Scientist: An arginine in a loop of our target, a cupin domain-containing protein, sits between two glutamates of the starting antibody Fv.

Target: MITRAVDTKTVKVTNKITRRMVVCGQKCQIIEFVLEKGAVIPAHRHPHEQIGYVQKGKLKMLIDGQISILTQGDGYWIEPNVEHEVEVLEDSIAIDVFSPPREDFKT

Starting Fv: VH: QVQLKQSGAELMKPGASVKISCKATGYNFKTHYMEWVKQRPGHGLEWIGEIFPLFGTANYNEKFKGKATLTADTSSNTAYMQLSSLTSEDSAVYYCARDMYNEEFPVSVHGMDFWGQGTSVTVSS VL: DIQLTQSPASLSASVGETVTITCRASGNIYNRLAWYQQKQGKSPQLLVYNANKLEDGVPSRFSGSGSGTQYSLKINSLQPEDFGNYYCQHGFRLPLTFGGGTKLELK

Colleague: That is R45, salt-bridged to HC E35 and HC E50. HC and LC mark the antibody's heavy and light chains, each numbered sequentially; unprefixed residues are the target's. All structures and outcomes here are computed, not measured.

Scientist: In HC F52Y+D99L+F105Y, HC F52 starts against P47, HC D99 has no stable contact, and HC F105 touches V13, F33, I41 and F105. Is this mutant predicted to improve on the start?

Colleague: Yes, greatly, and it becomes the parent, our best design so far. The pose shifts. HC Y52 adds H48, while HC Y105 lies against V13, T14, I41 and P42 and hydrogen-bonds to V40's backbone. That bond may help, but the edits share the credit.

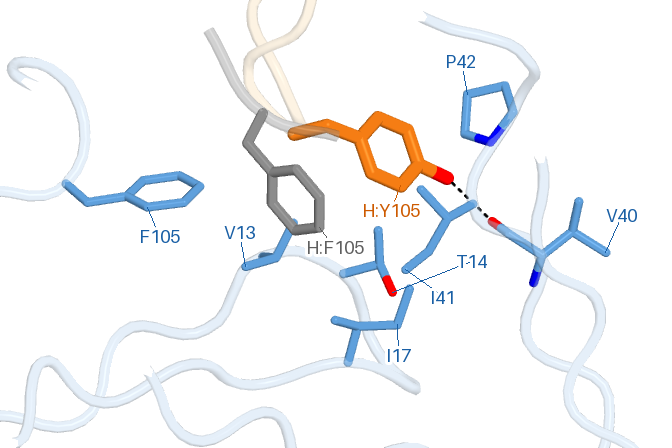
HC F105Y near V13, T14, V40, I41 and P42, with the old side chain gray, the new orange and target residues blue. In every panel, a dashed line is a polar contact in that particular model; some don't hold up in repeat predictions, and the text doesn't count them.

Scientist: HC Y52 touches P47 and H48, HC S108 bonds backbone-to-backbone with R45, and LC Y30 meets L62 and G65. What's the binding outcome of HC Y52E+S108R + LC Y30W?

Colleague: A large predicted reduction. No reliable pose emerges, though an arginine beside R45 could be repelled.

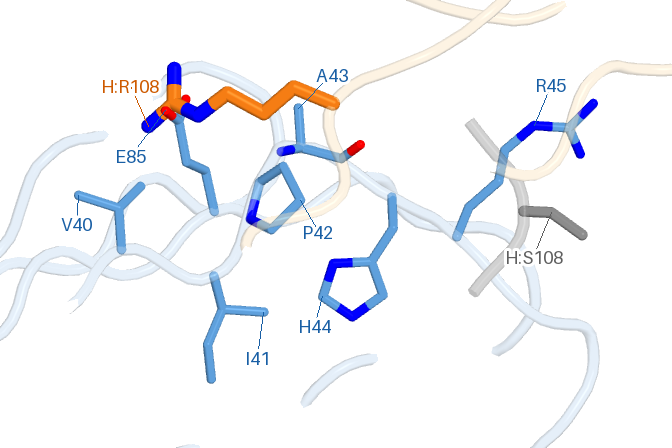
HC S108R overlaid on the parent's pose, near A43, H44 and R45.

Scientist: What's the verdict on HC Y52F+Y105L, replacing the tyrosines on P47 and the V13 patch?

Colleague: Unfavourable, with weaker predicted binding. HC F52 loses H48 and HC L105 keeps only P42. Leucine probably cannot span the patch, and it has no hydroxyl to offer V40.

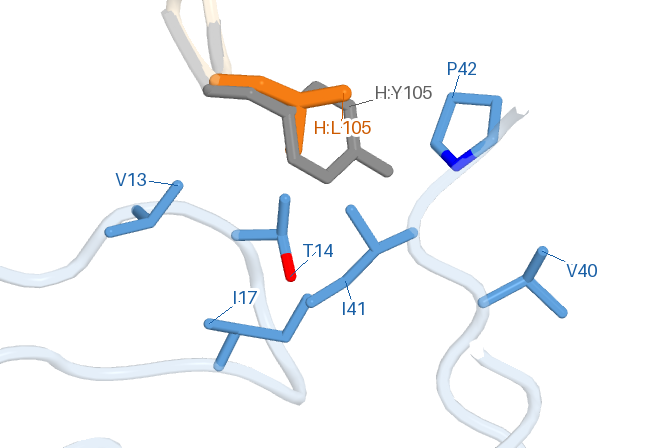
HC Y105L near V13, V40 and P42.

Scientist: HC P106 bonds to R102 through its backbone and rests on D104 and F105. Does HC Y52L+P106T, also replacing the ring on P47, reduce binding?

Colleague: Yes, sharply, in the prediction. HC L52 keeps only P47, HC T106 just grazes its neighbours, and HC Y33 loses H46, P47 and N81. The disturbance seems to spread.

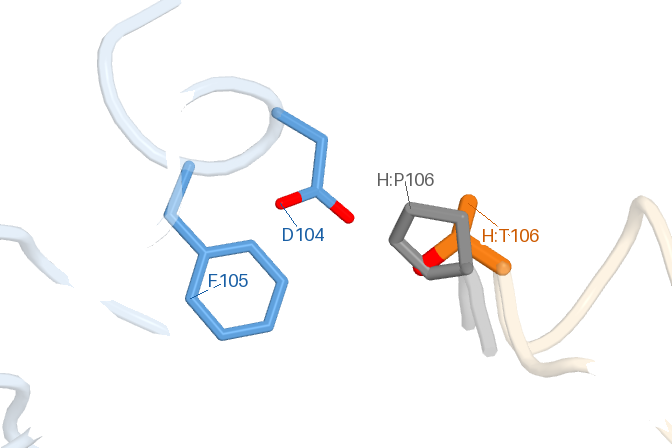
HC P106T beside D104 and F105.

Scientist: HC L54 touches E103, HC Y105 the V13 patch, and HC S108 R45. Is HC L54G+Y105I+S108E a stronger binder than the parent?

Colleague: No, it is predicted to be much weaker. Its placement is uncertain, so blaming the lost ring is only a guess.

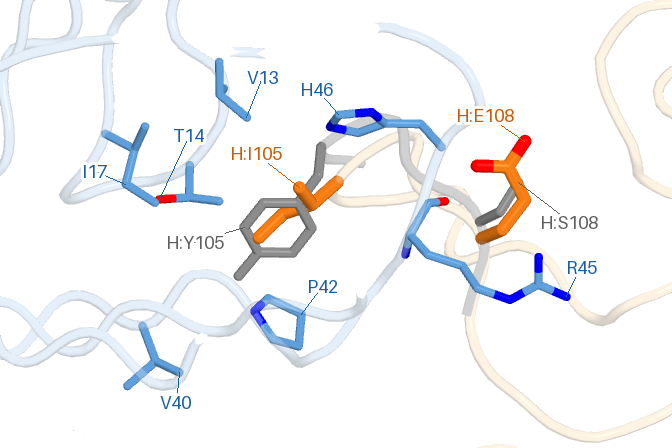
HC Y105I+S108E with V13, P42 and R45.

Scientist: HC Y33 touches H46 and P47 and hydrogen-bonds to N81; HC Y101 bonds to D104. Is HC Y33D+Y101M predicted to be an improvement?

Colleague: No, a big step backward, without a trustworthy pose. Removing both tyrosines plausibly costs packing and hydrogen bonds together.

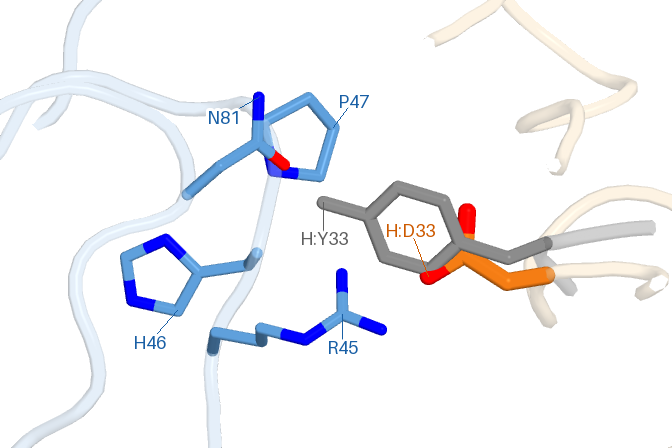
HC Y33D near H46, P47 and N81.

Scientist: HC V107 touches H44, HC S108 bonds with R45, and LC R32 salt-bridges E83 and E85. What's the outcome of HC V107H+S108Q + LC R32W?

Colleague: A steep drop in predicted binding. The pose is unresolved, but tryptophan cannot form those salt bridges, and the larger loop residues may crowd the site.

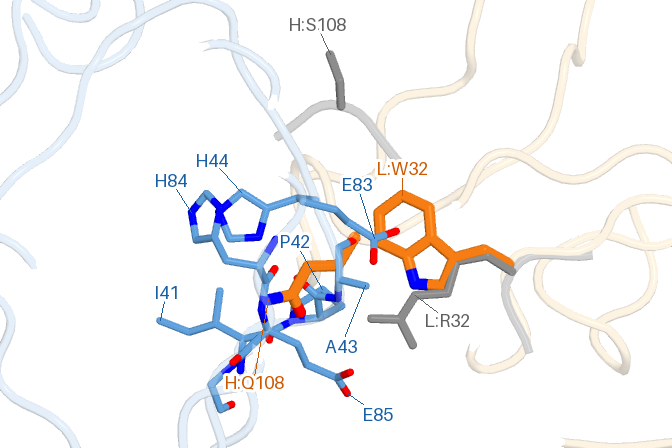
LC R32W + HC S108Q overlaid on the parent's pose, near H44, E83 and E85.

Scientist: HC E104 rests on T14, and LC G91 grazes E83. What's the verdict on HC E104W + LC G91S?

Colleague: Very unfavourable for modelled binding, with no dependable placement. Both edits add bulk, perhaps more than fits.

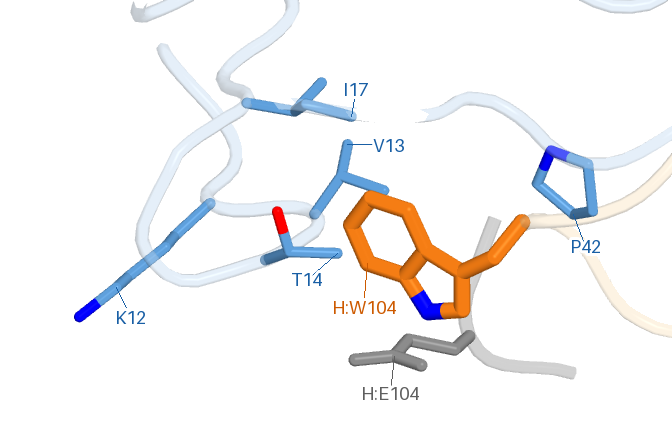
HC E104W overlaid on the parent's pose, near V13 and T14.

Scientist: HC L99 brushes R45, whose backbone pairs with HC S108. Does HC L99K+S108L reduce binding?

Colleague: Yes, predicted binding falls heavily. The lysine puts positive charge beside R45, and the backbone bond disappears. Repulsion and a displaced loop may both contribute.

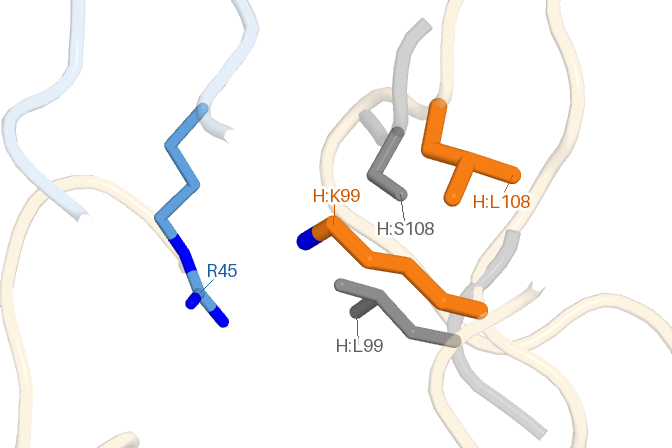
HC L99K+S108L around R45.

Scientist: HC F55 covers P47, H48 and P100; LC Y30 touches L62 and bonds to G65's backbone. Is HC F55G + LC Y30I stronger than the parent?

Colleague: No, weaker by prediction. Glycine makes no lasting contact, and isoleucine only skims L62, G65 and E83. Reduced nonpolar packing is the likely cost.

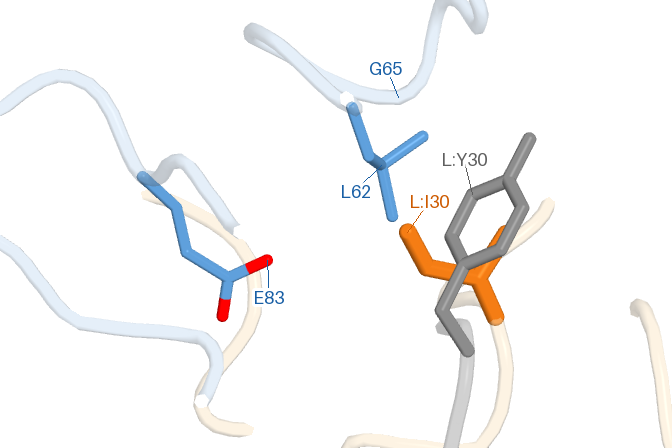
LC Y30I near L62, G65 and E83.

Scientist: HC N102 has no stable target contact, and LC L94 grazes R45. Is HC N102T + LC L94I predicted to improve things?

Colleague: No, it is a large step backward. Their contacts look unchanged, and although HC E104 loses T14, that hardly explains it.

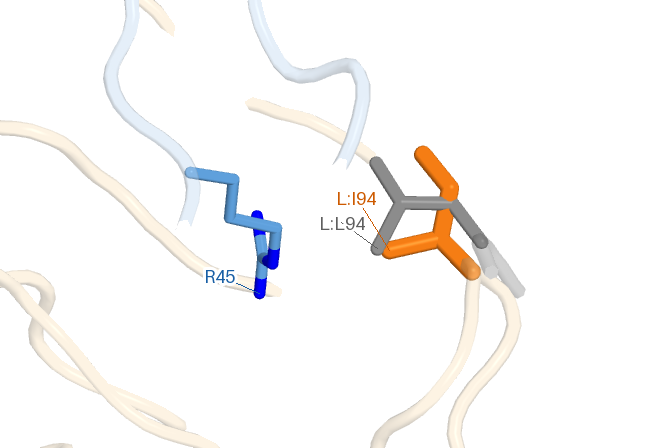
LC L94I beside R45.

Scientist: HC F55 covers P47, H48 and P100, HC L99 brushes R45, and HC E104 meets T14. What's the outcome of HC F55I+L99M+E104T?

Colleague: No meaningful predicted shift, so the parent stays. Isoleucine keeps the ring's partners, while methionine and threonine touch only lightly. HC position 55 apparently need not be aromatic.

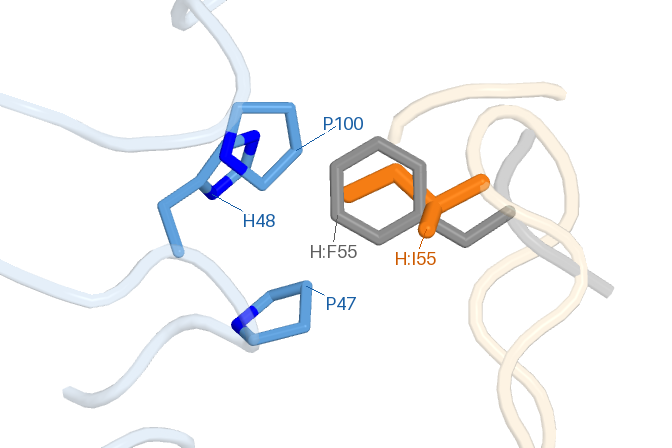
HC F55I with P47, H48 and P100.

Scientist: HC P106 contacts R102, D104 and F105; LC Y30 contacts L62 and G65. What's the verdict on HC P106G + LC Y30F?

Colleague: Favourable: predicted binding improves, making this the parent. Glycine retains the backbone bond to R102, and phenylalanine keeps the packing without the G65 hydrogen bond. HC Y101 loses its bond to D104. Perhaps glycine relaxes the loop, but the contacts don't explain the gain.

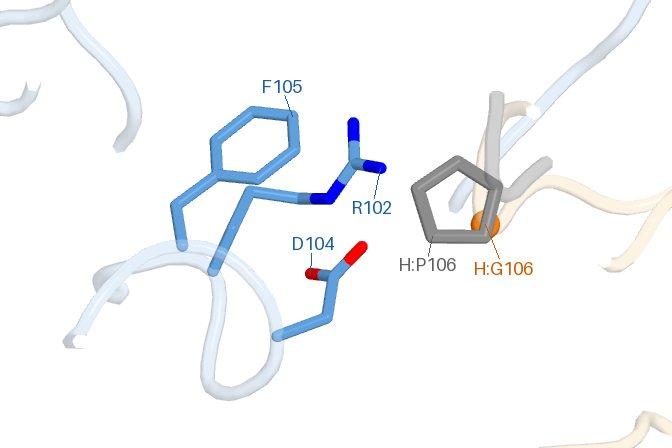
HC P106G near R102, D104 and F105.

Scientist: HC Y52 now touches P47, HC V109 grazes A43 and H44, and LC R32 pairs with E83 and E85. Does HC Y52F+V109Q + LC R32G reduce binding?

Colleague: Yes, the predicted loss is large. HC F52 keeps P47 and HC Q109 bonds to A43's backbone, but LC G32 holds nothing. The missing salt bridges probably outweigh the new bond.

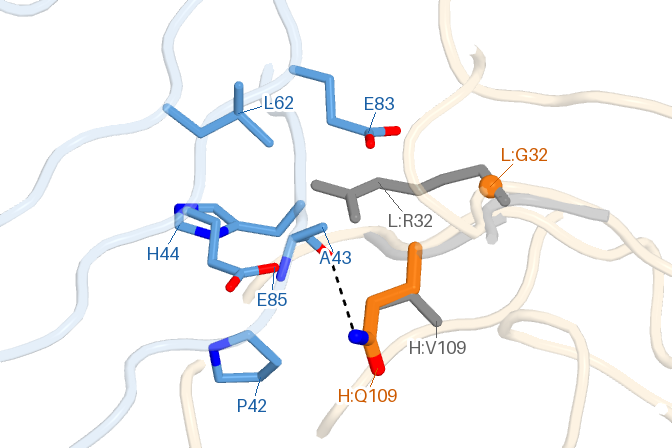
LC R32G + HC V109Q near A43, E83 and E85.

Scientist: HC F55 still covers P47, H48 and P100, and HC E104 touches T14. Is HC F55L+E104I stronger than the parent?

Colleague: Yes, it is predicted to be stronger and becomes the parent. Leucine keeps both prolines, while isoleucine brushes V13 and T14. Leucine may fit better, or isoleucine may suit V13's nonpolar surface, but neither edit is isolated.

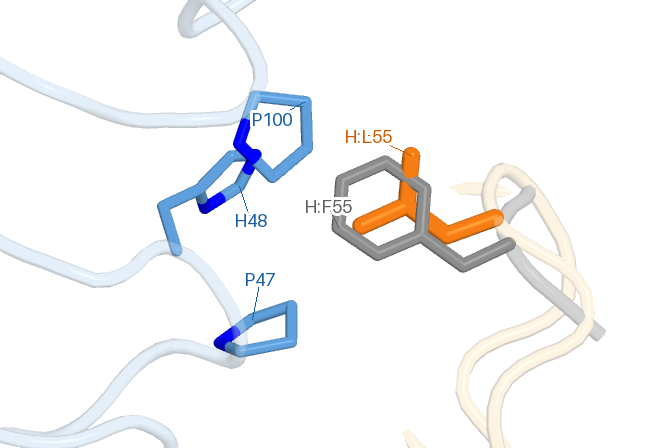
HC F55L with P47, H48 and P100.

Scientist: Which design is best overall?

Colleague: That one, predicted to bind far better than the start. It carries HC F52Y+F55L+D99L+E104I+F105Y+P106G + LC Y30F.

Final Fv: VH: QVQLKQSGAELMKPGASVKISCKATGYNFKTHYMEWVKQRPGHGLEWIGEIYPLLGTANYNEKFKGKATLTADTSSNTAYMQLSSLTSEDSAVYYCARLMYNEIYGVSVHGMDFWGQGTSVTVSS VL: DIQLTQSPASLSASVGETVTITCRASGNIFNRLAWYQQKQGKSPQLLVYNANKLEDGVPSRFSGSGSGTQYSLKINSLQPEDFGNYYCQHGFRLPLTFGGGTKLELK

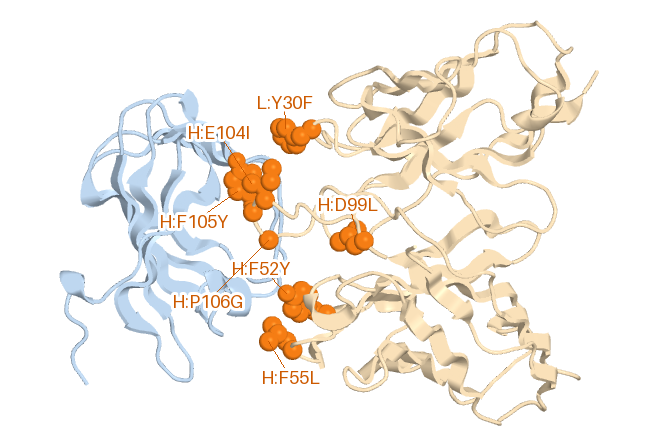
The final complex, with the target pale blue, the antibody pale orange and changed side chains as orange spheres.

Scientist: So what does this target want from a binder?

Colleague: The predictions favor complementary charges surrounded by nonpolar packing. LC R32 pairs with E83 and E85. HC E35 and HC E50 hold R45, and LC R93 meets D64, though no edit tests those three.

They favor tyrosines at HC 33 and HC 52 around P47, and at HC 105, spanning V13 to P42 and bonding to V40. A sizeable hydrophobic residue suits HC 55, and phenylalanine suits LC 30. Small residues, HC G106 and HC S108, keep backbone bonds to R102 and R45.

They disfavor positive charge near R45, larger residues at HC 108, losing LC R32, and removing the rings at HC 33, HC 52 or HC 105. Every mutant combines edits, so each single-position preference remains an inference.